Side-chain chemistry of a minibinder against ornithine cyclodeaminase

How can a small protein fit a surface where greasy side chains, exposed backbone and charges of both signs lie close together? Covering the nonpolar parts is usually favorable, but each polar group that loses its water needs a new partner. That was the problem posed by this site on bacterial ornithine cyclodeaminase.

The target sequence was: MFHLTADDFWQLLPLEDAVEALRAFHEAPANPVVGRHLLQQPDGPGTFASLSAWSDTYIAVKLIGAFPGNPSLPAPLAAGQGLVALLDGKTGVPLMTCDAAALTHCKTAADSALGVDLLARRDSETLLIVGAGGLAEHFIRAISAMRPNLRRIWIWNRTEERAGALVERLRGHAIPCMVAADLGSALAEADIVSSLTMSEVPLVRGQLLQPGAHVDLVGSYQPQMREADDAVLMRAGRLFLDTRLNCEASGDVCQPLADGILRREQIEADLFDLCSGKHGGRASDADITVYKNVGGGHLDLAVAAEVYRRAMRG

The starting binder, with 68 residues and three helices, was: DDEDLNVIDDNDPELIEAIREDAAKGMRAGEIKDPRKRKKVIEHLILQHLERGDDESFEMAGELNKLL

All structures and outcomes were computed rather than measured, with each effect reflecting how a structure prediction model rated the interface. Each design was made from the best one so far, the parent, and compared with it.

The first design changed E to K at position 63, in the binder's third helix, where the glutamate had no lasting contact with the target. Computed binding stayed about level. The lysine found no partner either, which probably explained why reversing the charge mattered so little, and the parent was kept.

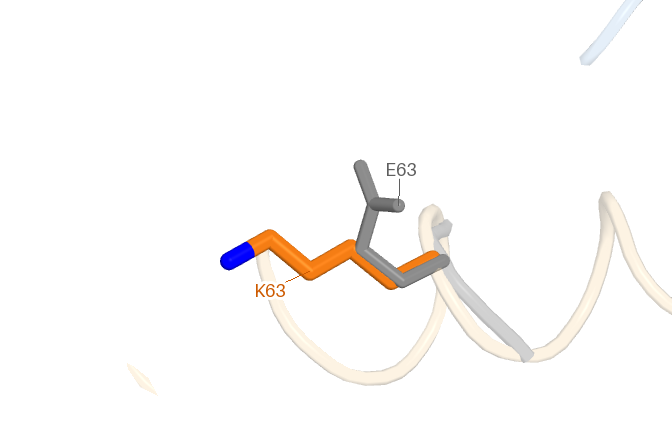
E to K at position 63, with the old side chain gray and the new one orange; target residues, blue in other close-ups, were too distant to draw. Here and below, any dashes link polar atoms that lie close in one sampled model; the text follows the consensus of the predictions, so the two can differ.

Next door came L to F at position 64, where the leucine only grazed target Q222. The prediction hardly moved, and the parent stayed. The larger ring also just brushed Q222, apparently adding little useful surface.

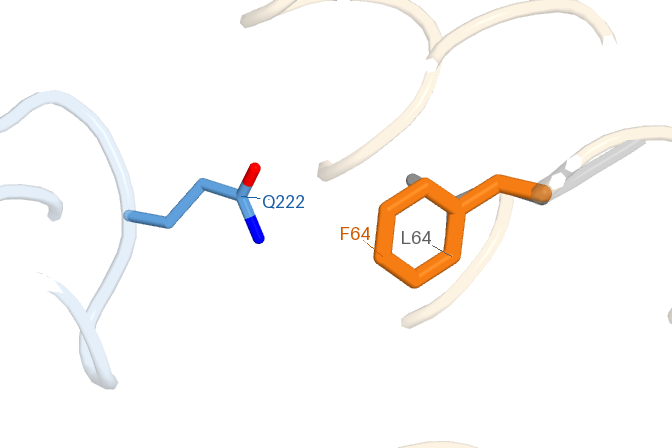
L to F at position 64, beside target Q222.

Another design paired R to K at position 20 with R to Q at position 52. Binder R20, in the first helix, formed a salt bridge with target E248 near target R264. Binder R52, in the second helix, lay against target Y221 and hydrogen-bonded to the backbone of target V218. The pair came out behind in the prediction and was dropped. The lysine kept the salt bridge and touched target C254, while the glutamine kept Y221 but lost the backbone bond. That suggested position 52 as the cause, though this design could not separate the two.

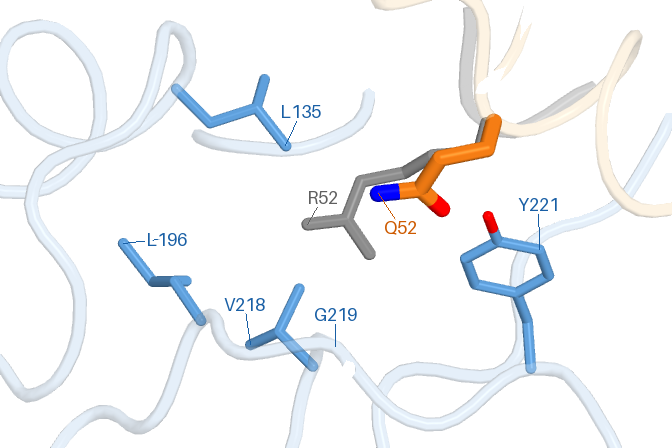
R to Q at position 52, with target L135, L196, V218, G219 and Y221.

Then came L to V at position 47, in the second helix, where the leucine rested on R36 and L38 of a target strand. Computed binding went up, and this design became the parent. Valine touched the same two residues, so the contacts did not explain the gain. Perhaps the shorter side chain fitted more easily against the strand.

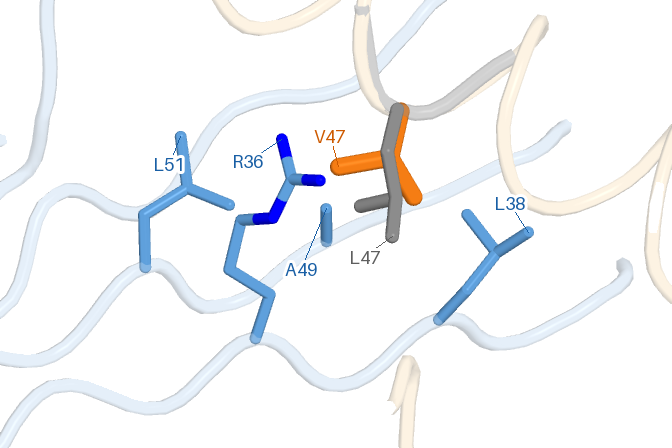
L to V at position 47, with target R36, L38, A49 and L51.

The following design combined E to K at position 56, in the third helix, with L to A at position 68, the binder's tail. The old residues touched target M198 and Q40, respectively. The modelled interface was about as good as before, and neither mutation was kept. Lysine still lay against M198, while alanine scarcely reached Q40, suggesting that neither the charge nor the tail contact was critical.

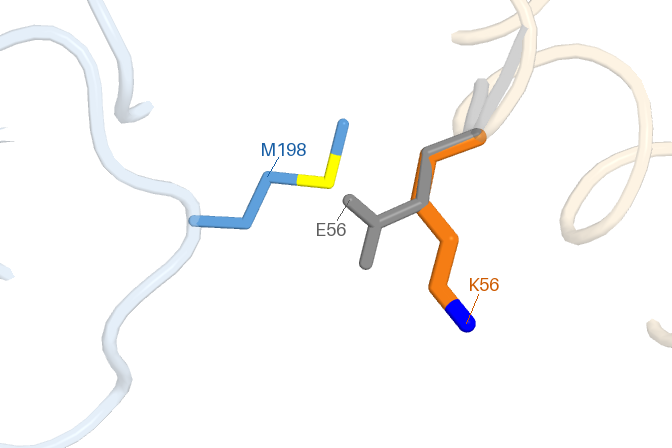
E to K at position 56, beside target M198.

R to M at position 28 altered a binder loop whose arginine formed a salt bridge with target E200 and leaned on target Q224. The result was a poorer predicted binder, so the arginine stayed. Methionine made no persistent contact. It had length but no charge, and the missing ion pair was the likely cost.

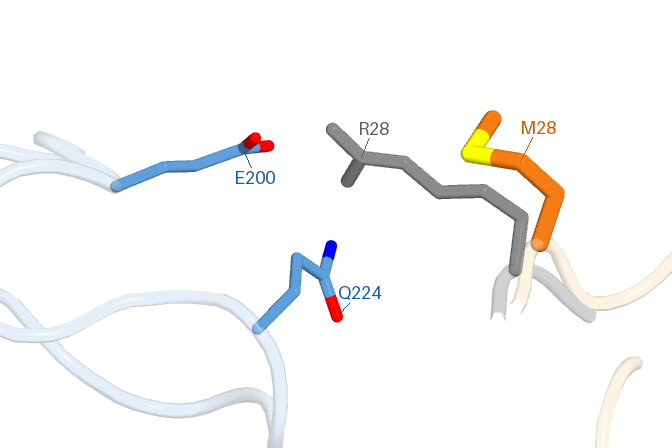
R to M at position 28, with target E200 and Q224.

In the third helix, A to T at position 61 replaced an alanine that lightly brushed target T47 and A66. Predicted binding was essentially unchanged, and the parent remained. Threonine made the same faint contacts, so its extra atoms seemed to find little to do.

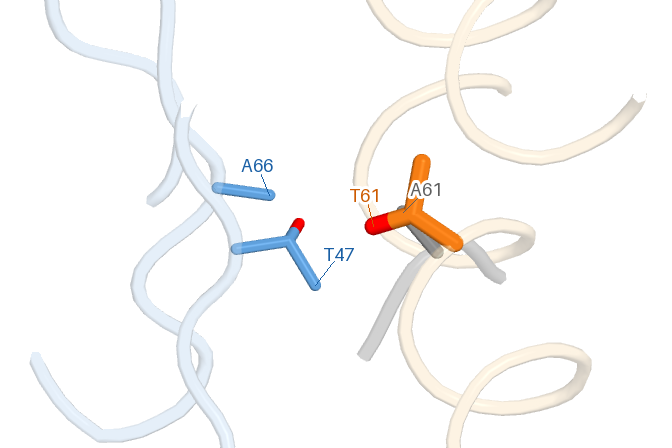
A to T at position 61, with target T47 and A66.

R to Q at position 52 was then made alone. In this parent, the arginine touched target L135 and Y221 and bonded to the backbone of target V218. Computed binding went down, and the mutation was discarded. Glutamine held only the Y221 contact. The likely trouble was that it gave up the arginine's other interactions and offered nothing in return, consistent with the earlier double mutation.

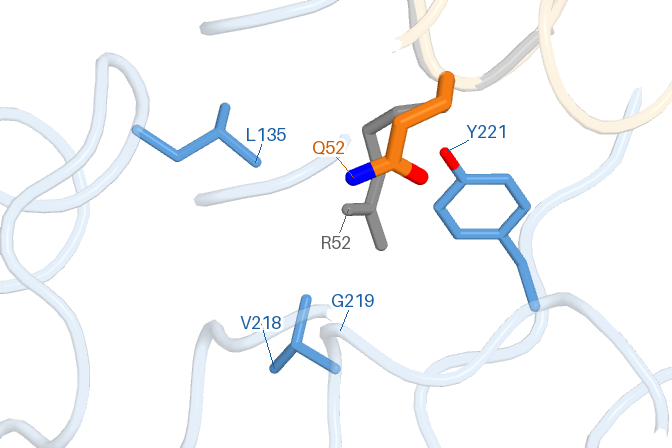
R to Q at position 52, with target L135, V218, G219 and Y221.

Two neighbors in the second helix changed together, L to M at position 50 and E to D at position 51. The leucine lay across target T47, F48, A49, G65 and A66. The glutamate formed a salt bridge with target R36, touched target L51 and sat near target D300. This brought a predicted gain, and both mutations passed into the new parent.

Methionine covered much the same patch, exchanging target A66 for I64. Aspartate, though still near the like-charged D300, left R36 for salt bridges with target K62 and K107, and it bonded to the backbone of target G296. The shorter acid may have been better placed among the lysines, or the flexible methionine may have fitted the strands better. Neither was tested alone.

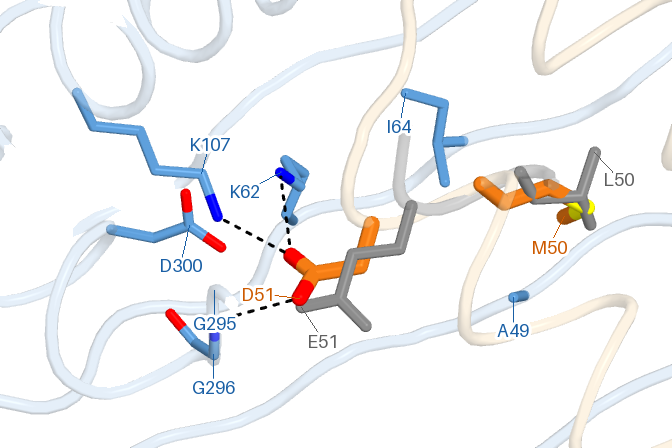
L to M at position 50 and E to D at position 51, with target A49, K62, I64, K107, G296 and D300.

Earlier in that helix, E to N at position 43 replaced a glutamate resting against target L38. The modelled interface improved, and the asparagine was carried forward. It retained L38 and added a hydrogen bond to target Q40. A neutral amide probably suited this spot because it could make that bond without holding a charge against a leucine.

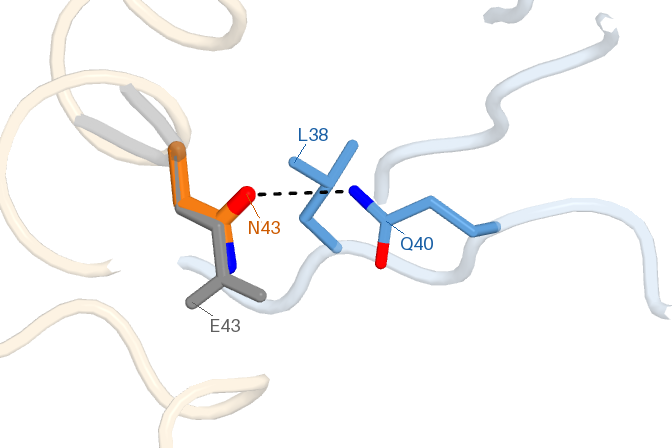
E to N at position 43, with target L38 and Q40.

In the first helix came D to L at position 22, where the aspartate had no stable partner on the target. This design came out ahead in the prediction and took over as parent. Leucine settled against P223 in a target loop. A proline ring offers a small nonpolar surface, which leucine could plausibly cover better than a short, hydrated acid.

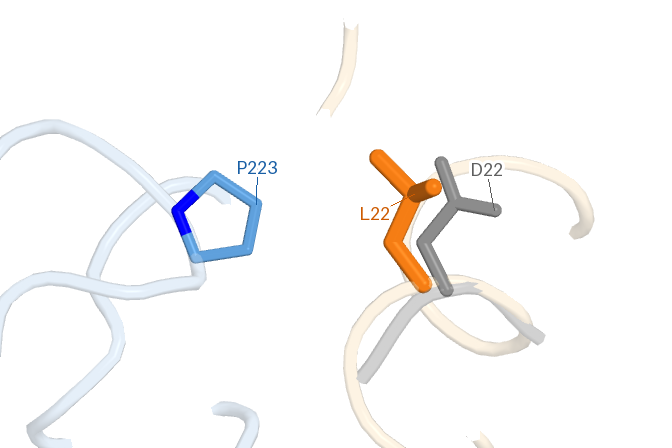
D to L at position 22, beside target P223.

R to N at position 52 replaced the arginine that still touched target L135, V218 and Y221 and bonded to the V218 backbone. Computed binding held about steady, and the parent was retained. Asparagine lay against Y221 and hydrogen-bonded to it, while its backbone bonded to target T108. Nearby, binder D54 gained a bond to the backbone of target G134. These bonds may have supplied the compensation that glutamine lacked, although the parent had also changed in the meantime.

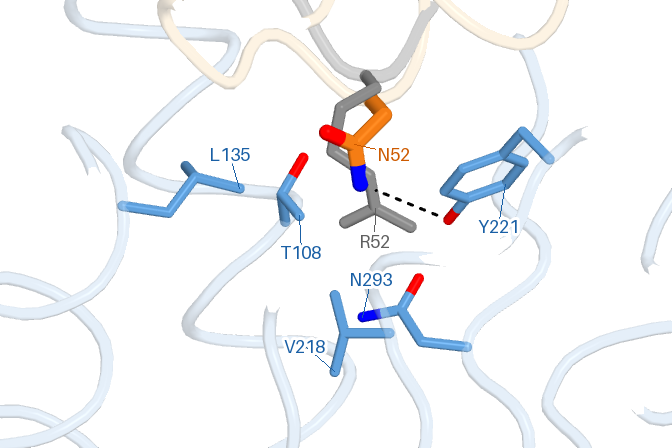
R to N at position 52, with target T108, L135, V218, Y221 and N293.

I to L at position 8 fell in the binder's opening loop, where the isoleucine touched target R36 and paired with it backbone to backbone. There was no clear predicted gain or loss, so isoleucine stayed. Leucine preserved both interactions and also reached target H37. A main-chain pairing would be expected to tolerate such a similar side chain.

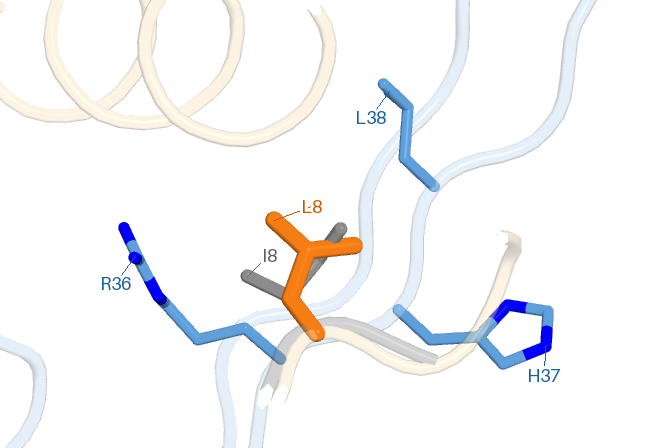
I to L at position 8, with target R36, H37 and L38.

In the second helix, H to V at position 49 removed a histidine that contacted target M198, Y221, Q222 and M225, with a hydrogen bond to Q222. The design finished roughly even in the prediction and was not adopted. Valine touched only Y221, so the contacts left this tolerance largely unexplained, though new packing by binder I46 and V47 may have helped.

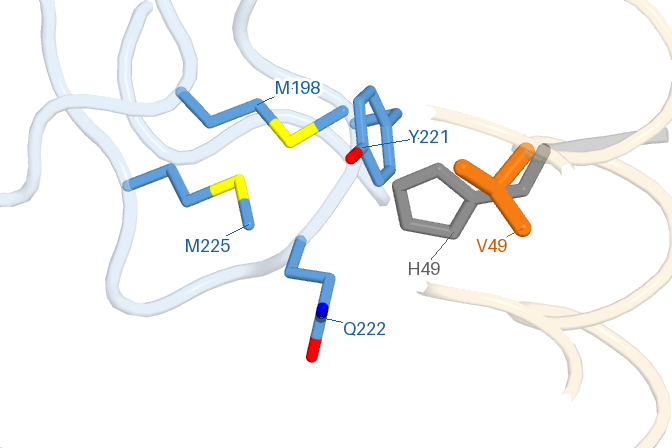
H to V at position 49, with target M198, Y221, Q222 and M225.

The same helix received H to T at position 44 together with Q to N at position 48. Both old residues hydrogen-bonded to target R36 and touched target N246, and the glutamine also met target Y221. Predicted binding was much the same, and the parent stood. Threonine made only glancing contact, while asparagine bonded to both R36 and N246, perhaps preserving enough of this polar network.

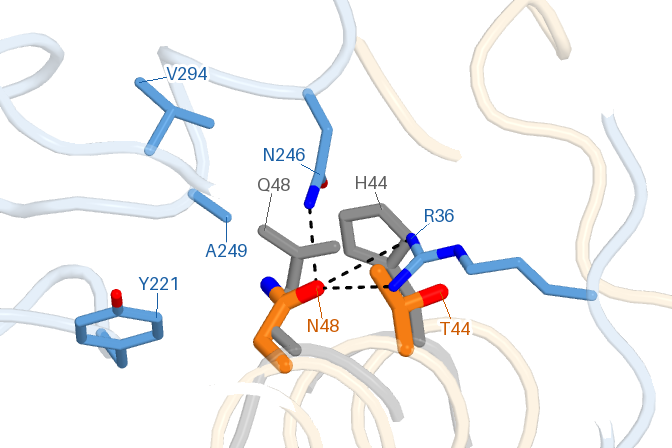
H to T at position 44 and Q to N at position 48, with target R36, Y221, N246, A249 and V294.

E to N at position 56 changed a glutamate that now touched target G133 and bonded to the backbone of target G134. The modelled interface neither improved nor deteriorated appreciably, and glutamate was kept. Asparagine rested on target M198 instead. As with the earlier lysine, this position seemed to have little need for a particular charge.

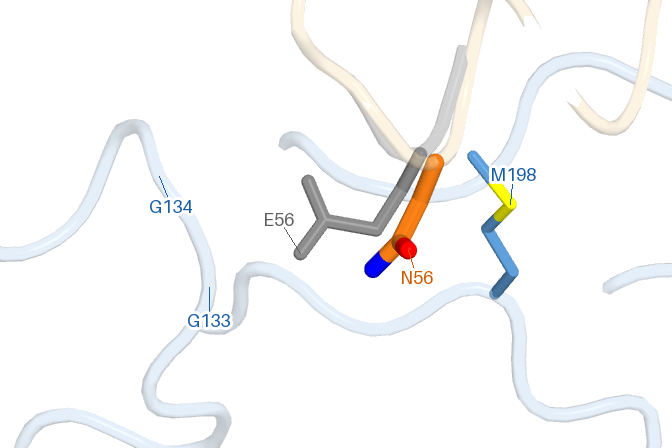
E to N at position 56, with target G133, G134 and M198.

The best design overall carried D to L at position 22, E to N at position 43, L to V at position 47, L to M at position 50 and E to D at position 51. It was a far better predicted binder than the start, and its interface was modelled with confidence.

Its sequence was: DDEDLNVIDDNDPELIEAIRELAAKGMRAGEIKDPRKRKKVINHLIVQHMDRGDDESFEMAGELNKLL

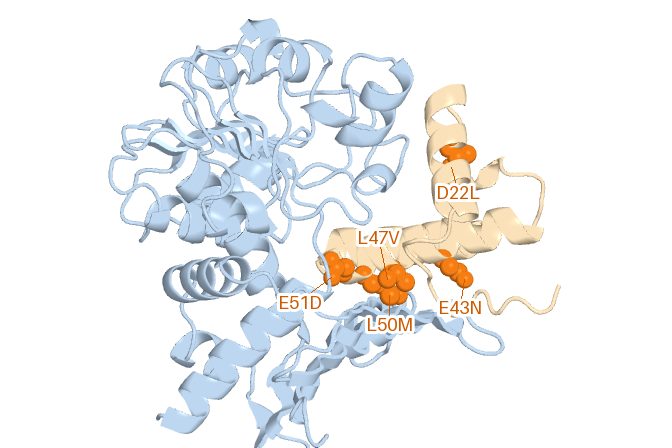
The final complex, with the target pale blue, the binder pale orange and the side chains that differed from the start as orange spheres.

What did this target want from a binder? The predictions favored an interface centered on the binder's second helix, with a small hydrophobic residue at 47 against target R36 and L38, and a neutral amide at 43 beside target L38 and Q40. As a pair, they favored methionine at 50 on the target's strands and a short acid at 51 near target K62 and K107. Outside that helix, they favored a nonpolar residue at 22 against target P223 and a positive one at 28 facing target E200. The best design also retained the opening loop's backbone pairing and the salt bridge from binder R20 to target E248, though neither was tested by removal.

The changes to avoid, by these predictions, were removing the salt bridge at binder position 28 and placing glutamine at 52, where the tolerated residues, arginine and asparagine, both combined packing against target Y221 with hydrogen bonding to the target. The mutations tried at binder positions 8, 44, 48, 49, 56, 61, 63, 64 and 68 left computed binding about where it was.